Learning from a nanobody designed against the nitrogen fixation protein NifT

The target is the nitrogen fixation protein NifT from Bacillaceae, and the sequence used here may be only one domain of it. The binder is a nanobody, a single antibody domain that makes contact mostly through three loops, CDR1, CDR2 and CDR3. Residue numbers simply count along each chain as shown.

Target sequence: MLYMKVTRNFDVKTEKQTFEFIKGKLYPIETMVEDTITVVVDDPTGYWGGRIRLSMTNEADFIIVAHPQAQV

Starting nanobody: QVQLQESGGGLVQAGGSLRLSCAAAGRLSSFHDVGWFRQAPGKEREFVGTMDIFTGITYYADSVKGRFIISRDNAKNTVYLQMNSLKPEDTAVYYCAALKVPKGSNEEDVYWGQGTQVTVSS

Backbone model:
């Protein structure tokens, strides 16, 4: 399973709200198509099913990791 | 400019069915999602469901799961909302919406249709 690991705080403005992505946190990637990823966020009232789409061309703020390790 | 046009709204008895259509002026593949929202009088607009255009995977609000089905016809550049087992609580203006993420952007662009009225009588 792939994850987006945030390397620098950034936010995404949606029609309903601004969602903040926090440095060091991991967000599950649901789909990756062309240059766009879809990440799952914990927003049960959020639009689009609790998913946010991100352009991979903004990779200065995150990296894509496989099998992230929770160990020290 | 507006790229989406809804149709298929109307009056229906509780327990009935209705199918809404959302015709895109261009290709559906120009969007990442096409989905449906609704707004009842005096309430905030709420999410109904969406289709990921590339994968065909659908997502629904809990209030409509199992009753509403989103499908598409790529040849007609149209997304449908099949509404079954309708309840008076489903009465609202239904909006088609399309989502596109421009390359290099931290913002989602959302394009809205004009809305179509659905009224479910008891």
């Amino acid at each position: 399973m792939l994850y987006m690991k945030v390397t620098r705080n950034f936010d995404v403005k949606t029609e309903k709200q601004t969602f903040e992505f926090i440095k060091g946190k991991l967000y599950p990637i649901e789909t990756m198509v062309e240059d766009t990823i879809t990440v799952v966020v914990d927003d049960p009232t959020g639009y689009w099913g609790g998913r946010i789409r991100l352009s991979m061309t903004n990779e200065a703020d995150f990296i894509i990791v496989a099998h992230p390790q929770a160990q020290v | 400019q507006v790229q989406l046009q809804e149709s298929g709204g109307g009056l229906v008895q509780a327990g009935g069915s209705l199918r809404l259509s959302c015709a895109a002026a261009g290709r559906l593949s120009s969007f990442h999602d096409v989905g449906w929202f609704r707004q009842a009088p005096g309430k905030e607009r709420e999410f109904v469901g969406t289709m990921d255009i590339f994968t065909g995977i659908t997502y629904y609000a809990d209030s409509v799961k199992g009753r509403f089905i989103i499908s598409r016809d790529n040849a007609k550049n149209t997304v449908y909302l099949q509404m079954n087992s309708l309840k008076p609580e489903d009465t609202a203006v239904y909006y088609c919406a399309a989502l596109k993420v421009p390359k290099g952007s931290n913002e989602e662009d959302v394009y809205w249709g004009q809305g179509t009225q659905v009224t479910v009588s008891s």

The site on the target mixes strands and loops. A loop carries the aromatic pair Tyr47 and Trp48, and a neighbouring strand carries the basic residues Arg51 and Arg53. Elsewhere lie Lys13, the strand residues Thr31 and Val33, and an acidic stretch with Glu59 and Asp61. In the starting model, the binder's Asp33 and Asp52 face the target's arginines, several binder residues surround Trp48, and CDR3 runs alongside Lys13.

The structures and the binding outcomes here are all computed, so each effect is a prediction and not a measurement. Each design changes one or two residues of the parent, meaning the best design so far. Try to answer each question before reading on.

Q: Position 50 is in CDR2, where Thr50 touches the target's Trp48. Does the T50I variant bind the target more tightly than the parent does?

A: No, less tightly, by prediction, so the starting design remains the parent. Thr50 rests against Trp48, whereas the model gives Ile50 no dependable placement. The bulkier, greasier side chain may simply fit less well here.

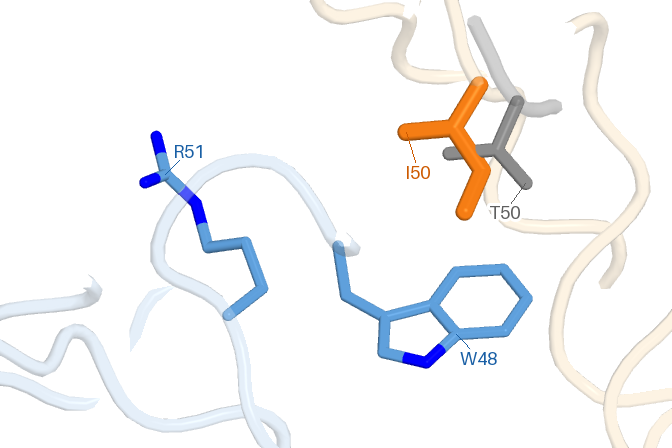
T50I, with the old side chain in gray, the new one in orange, and the target's Trp48 and Arg51 in blue. Dashes in these pictures mark polar contacts in a single prediction; the description keeps to bonds found in a majority of the models.

Q: True or false: H32N in CDR1 together with E108Q in CDR3 would boost the binder's affinity for the target.

A: True; predicted affinity goes up by a large margin, and both mutations join the parent. His32 bonds to the target's Thr36 and touches Arg53; Asn32 keeps only the Arg53 contact. Gln108 still hydrogen-bonds to the backbone of Arg53, and now also reaches Val12 and Tyr47. A neutral side chain may suit this patch better than a charged one, but the pair was tested together, so neither mutation can claim the gain.

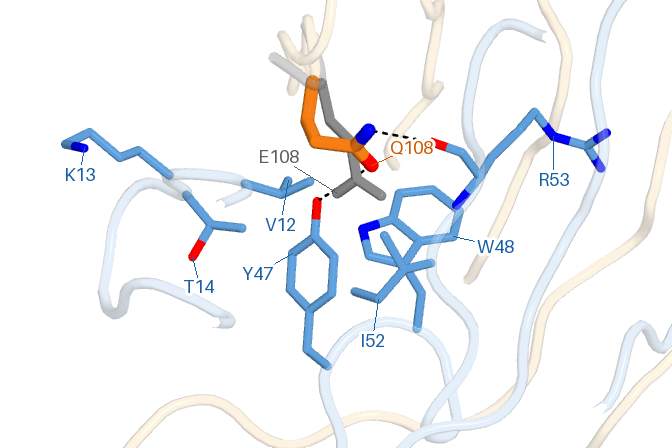
E108Q, with the target's Val12, Lys13, Thr14, Tyr47, Trp48, Ile52 and Arg53.

Q: I would appreciate it if you could let me know whether the N106R substitution in CDR3 tends to improve or spoil binding to the target.

A: It tends to improve it, the model predicts, and Arg106 enters the parent. Asn106 makes a hydrogen bond to the target's Asn58. Arg106 instead lies against Phe10, pairs backbone to backbone with Lys13, and forms salt bridges with Glu59 and Asp61. The likely reason is charge: a positive side chain now meets two negative ones.

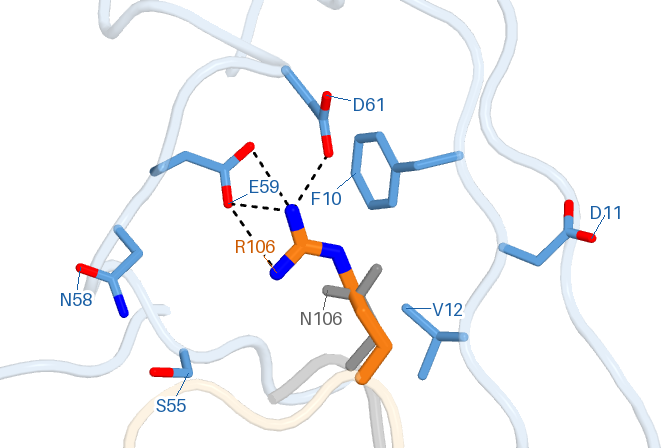
N106R, with the target's Phe10, Asp11, Val12, Ser55, Asn58, Glu59 and Asp61.

Q: Is complex formation with the target favoured or disfavoured by P102V plus R106M, both in CDR3?

A: Strongly disfavoured, by prediction, and the parent stays as it is. Met106 still touches the target's Phe10, and gains Asn58, but the salt bridges to Glu59 and Asp61 disappear. Residue 102 only grazes Ser55 before and after. Loss of the positive charge probably contributes, though P102V may also play a part.

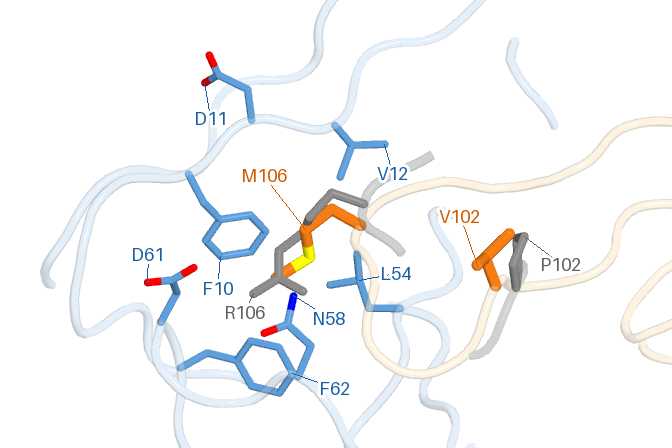
R106M and P102V, with the target's Phe10, Asp11, Val12, Leu54, Asn58, Asp61 and Phe62.

Q: Does the variant with A98G and G104I, two more CDR3 mutations, bind the target more tightly than the parent does?

A: No, less tightly, according to the prediction, and the parent is kept. Residue 98 has only a marginal contact with the target's Trp48 either way. Gly104 offers a backbone hydrogen bond to Ser55, while Ile104 holds no lasting contact; the backbone of the binder's Lys103 picks up a bond to Ser55 instead. Ile may be too bulky for this spot, but the two changes are not separated.

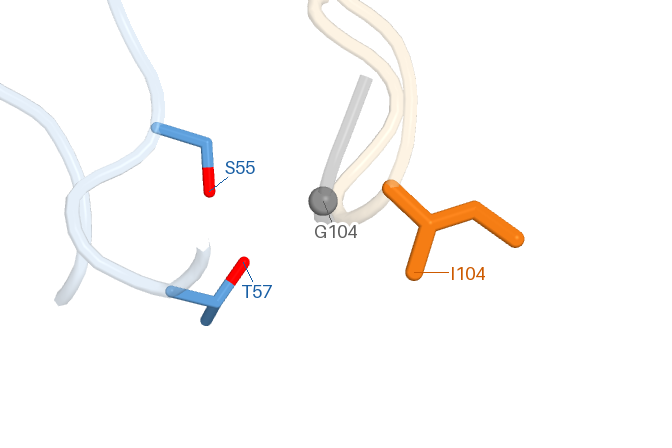
G104I, with the target's Ser55 and Thr57.

Q: True or false: D33T in CDR1 with D52Y in CDR2 would boost the binder's affinity for the target.

A: False; predicted affinity goes down sharply, and the parent is unchanged. Both aspartates form salt bridges with the target's Arg53. Thr33 still touches Trp48 and Arg53, and Tyr52 finds new partners in Glu30 and Thr38, but neither carries a negative charge. Losing two acids opposite an arginine is the probable cause.

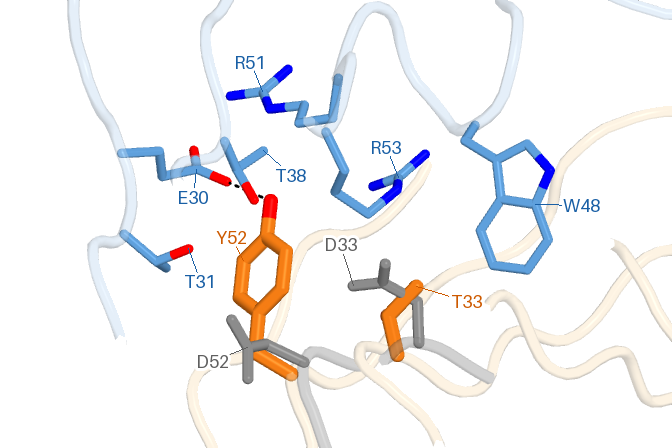
D52Y and D33T, with the target's Glu30, Thr31, Thr38, Trp48, Arg51 and Arg53.

Q: I would appreciate it if you could let me know whether D33Y in CDR1, combined with L99F in CDR3, tends to improve or spoil binding to the target.

A: It tends to spoil it, and badly, by prediction, so the parent stands. Asp33 has its salt bridge to the target's Arg53, and Leu99 touches Trp48 and Arg53. The model cannot settle on a position for either replacement. Tyr33 gives up the negative charge, a plausible part of the loss, but the share due to Phe99 is unknown.

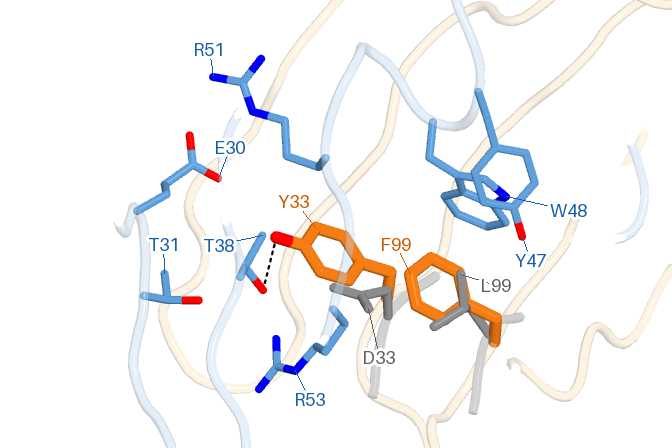
D33Y and L99F, with the target's Glu30, Thr31, Thr38, Tyr47, Trp48, Arg51 and Arg53.

Q: Is complex formation with the target favoured or disfavoured by L99F plus P102T, both in CDR3?

A: Disfavoured, with a large predicted loss, and the parent does not change. Phe99 keeps the contact with the target's Trp48 and adds Tyr47, but lets go of Arg53. Thr102 grazes Ser55 just as Pro102 does, and the binder's Tyr59 loses Gly49. These contacts do not account for so large a drop.

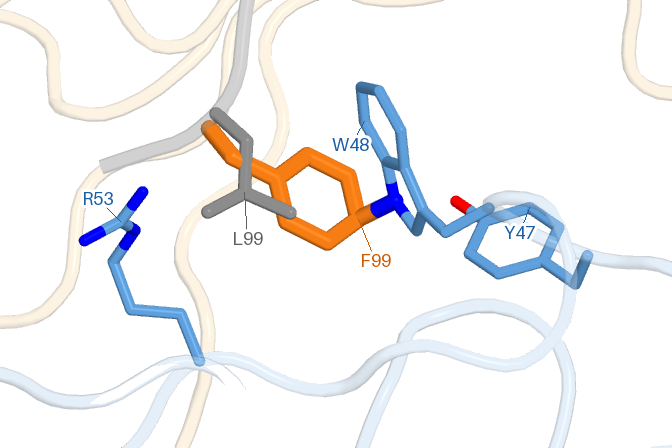
L99F, with the target's Tyr47, Trp48 and Arg53.

Q: Does the variant with D33E in CDR1 and Y59F in CDR2 bind the target more tightly than the parent does?

A: No, just as tightly, as far as the prediction can tell, and the parent is retained. Glu33 keeps the salt bridge to the target's Arg53 and adds one to Arg51. Phe59 touches Gly49 and Arg51 as Tyr59 does. Both changes are mild: one keeps the negative charge, the other keeps the aromatic ring.

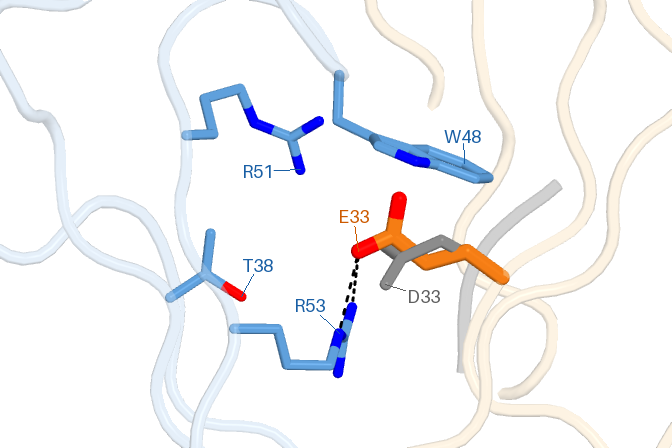
D33E, with the target's Thr38, Trp48, Arg51 and Arg53.

Q: True or false: Q108D, a single CDR3 mutation, would boost the binder's affinity for the target.

A: False; predicted affinity goes down by a large margin, and Gln108 stays in the parent. Gln108 pairs through its backbone with the target's Lys13 and, through its side chain, bonds to the backbone of Arg53. Asp108 loses both and bonds to Tyr47 instead. A shorter, negatively charged side chain seems a poor substitute here.

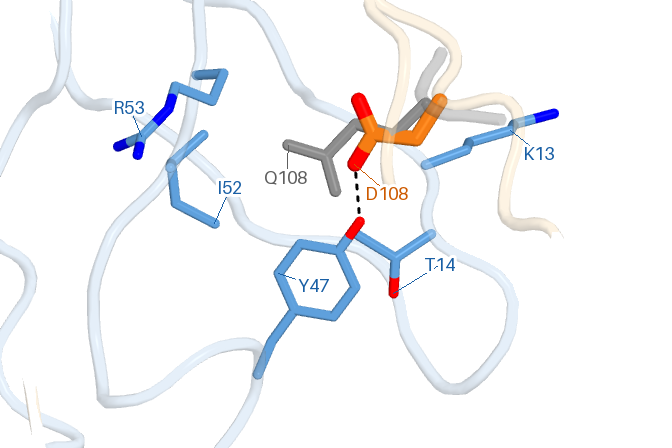
Q108D, with the target's Lys13, Thr14, Tyr47, Ile52 and Arg53.

Q: I would appreciate it if you could let me know whether the N32R substitution in CDR1 tends to improve or spoil binding to the target.

A: It tends to spoil it, with a large predicted loss, and the parent keeps Asn32. Arg32 gains hydrogen bonds to the target's Thr31 and Thr38, yet it sits near Arg53. Repulsion between two positive charges probably outweighs the new bonds.

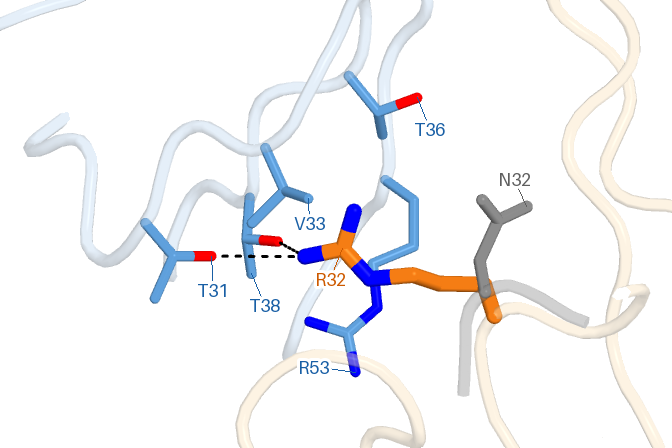
N32R, with the target's Thr31, Val33, Thr36, Thr38 and Arg53.

Q: Is complex formation with the target favoured or disfavoured by I57T in CDR2 plus Q108E in CDR3?

A: Disfavoured, by prediction, and the parent remains in place. Glu108 keeps the hydrogen bonds that Gln108 makes to the target's Lys13 and Arg53, and even adds contact with Thr14. Residue 57 barely meets Thr31 in either version. The added negative charge at 108 may be the problem, though I57T could share the blame.

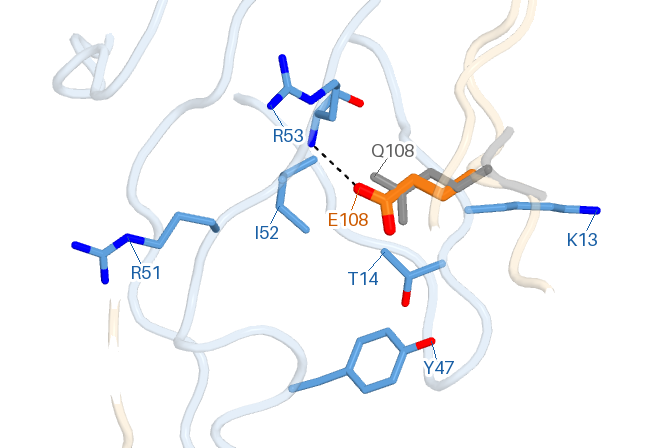
Q108E, with the target's Lys13, Thr14, Tyr47, Arg51, Ile52 and Arg53.

Q: Does the V110T variant, changed near the end of CDR3, bind the target more tightly than the parent does?

A: No, just as tightly, in the model's estimate, and the parent keeps Val110. Both side chains touch the target's Glu15, and Thr110 adds a hydrogen bond to it. That polar contact brings no predicted benefit.

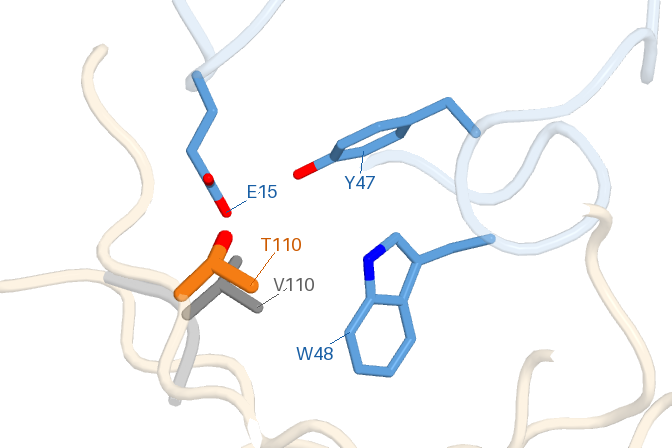
V110T, with the target's Glu15, Tyr47 and Trp48.

Q: True or false: D52H in CDR2 with Q108D in CDR3 would boost the binder's affinity for the target.

A: False; predicted affinity falls a long way, and the parent holds. His52 keeps the hydrogen bond to the target's Thr31 but not the salt bridge to Arg53. Asp108 turns to Tyr47 and again loses its bonds to Lys13 and Arg53. Q108D is costly by itself in the predictions, so the effect of D52H cannot be read from this pair.

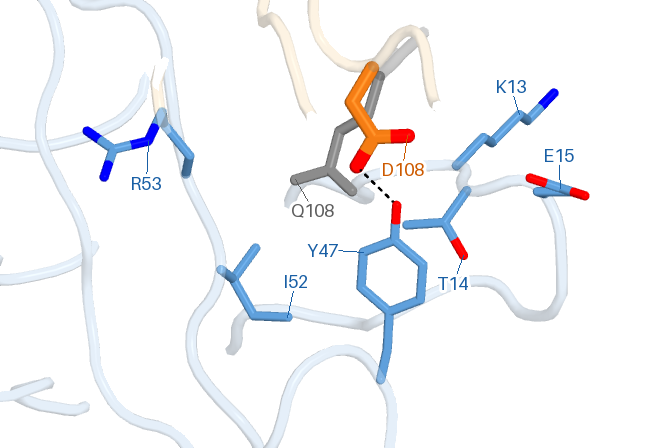
Q108D, with the target's Lys13, Thr14, Glu15, Tyr47, Ile52 and Arg53.

Q: I would appreciate it if you could let me know whether K103P with S105T, both in CDR3, tends to improve or spoil binding to the target.

A: It tends to improve it, the model predicts, and both mutations pass into the new parent. Pro103 touches the target's Thr57 just as Lys103 does, and residue 105 stays at the edge of Ser55. The one gain is elsewhere, where the binder's Thr55 meets Val33. The contacts explain little of this improvement, and the pair cannot be split.

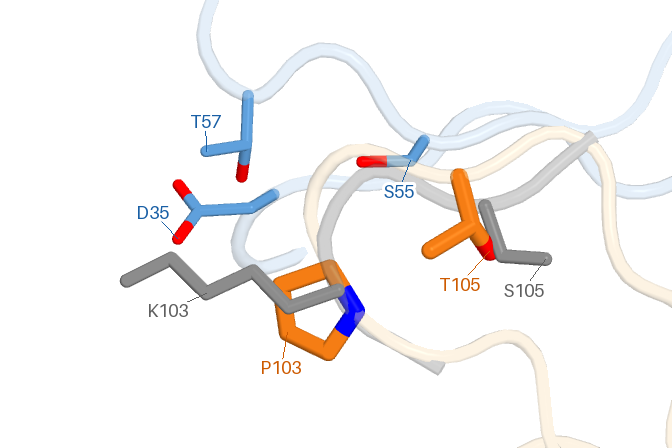
K103P and S105T, with the target's Asp35, Ser55 and Thr57.

Q: Is complex formation with the target favoured or disfavoured by L99Y in CDR3?

A: Disfavoured, by prediction, and Leu99 remains in the parent. Tyr99 holds on to the target's Trp48 and adds both contact with Arg53 and a hydrogen bond to its backbone. The binder's Thr55 loses Val33. On contacts alone this looks like a gain, so the listed interactions do not explain the result; the larger ring may fit less comfortably.

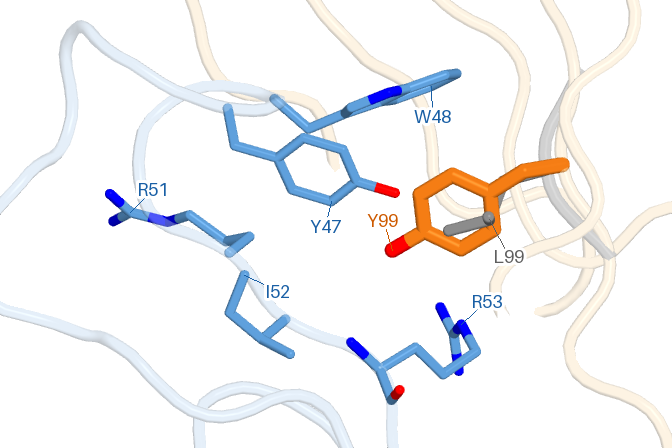
L99Y, with the target's Tyr47, Trp48, Arg51, Ile52 and Arg53.

Q: Does the variant with L99W and P102L, both in CDR3, bind the target more tightly than the parent does?

A: No, far less tightly, by prediction, and the parent is left as it was. Trp99 still touches the target's Trp48, but the binder's Asp33 and Thr50 lose their contacts with that residue, and Ile57 loses Thr31. The bulk of Trp99 may disturb its neighbours, although P102L is also present.

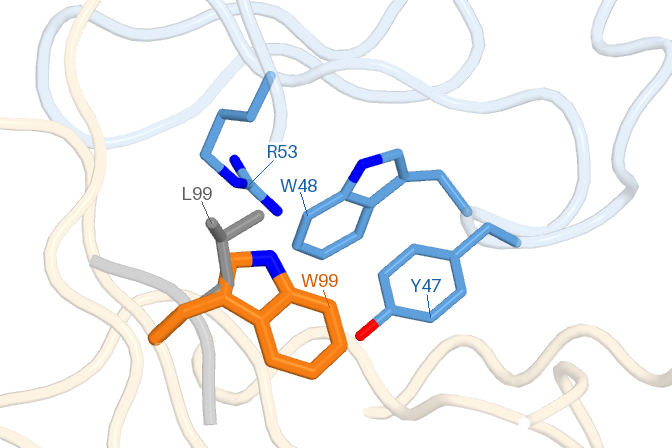
L99W, with the target's Tyr47, Trp48 and Arg53.

The best design overall is therefore the parent that gained K103P and S105T, which also carries H32N, N106R and E108Q. It is predicted to bind far more strongly than the starting nanobody.

Final nanobody: QVQLQESGGGLVQAGGSLRLSCAAAGRLSSFNDVGWFRQAPGKEREFVGTMDIFTGITYYADSVKGRFIISRDNAKNTVYLQMNSLKPEDTAVYYCAALKVPPGTREQDVYWGQGTQVTVSS

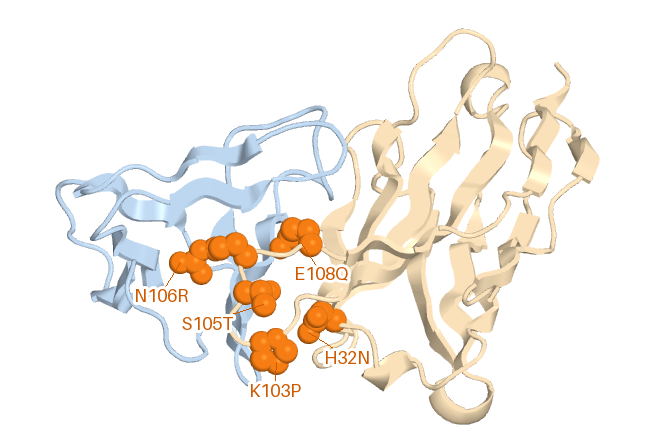
The whole final complex, with the target in pale blue, the binder in pale orange, and the side chains that differ from the start as orange spheres.

What does this target want from a binder? The predictions favor an acid at position 33, facing the target's Arg51 and Arg53: Glu does as well as Asp there, while Thr and Tyr appear only in weaker designs, each alongside a second mutation. Asp52 also looks worth keeping for Arg53, though its replacements were never tested alone. At 106, a positive side chain suits the target's Glu59 and Asp61. At 108, neutral Gln is favored over Asp, and probably over Glu. Around the target's Trp48, the predictions favor a modest side chain: Thr rather than Ile at 50, and Leu at 99 rather than Tyr, with Phe and Trp also faring poorly in pairs. A positive charge at 32, near Arg53, is best avoided. Pro103 and Thr105 are favored as a pair, for reasons the contacts leave open. The broader lesson the predictions favor is to match charge first, and not to assume that an extra contact will raise the predicted affinity.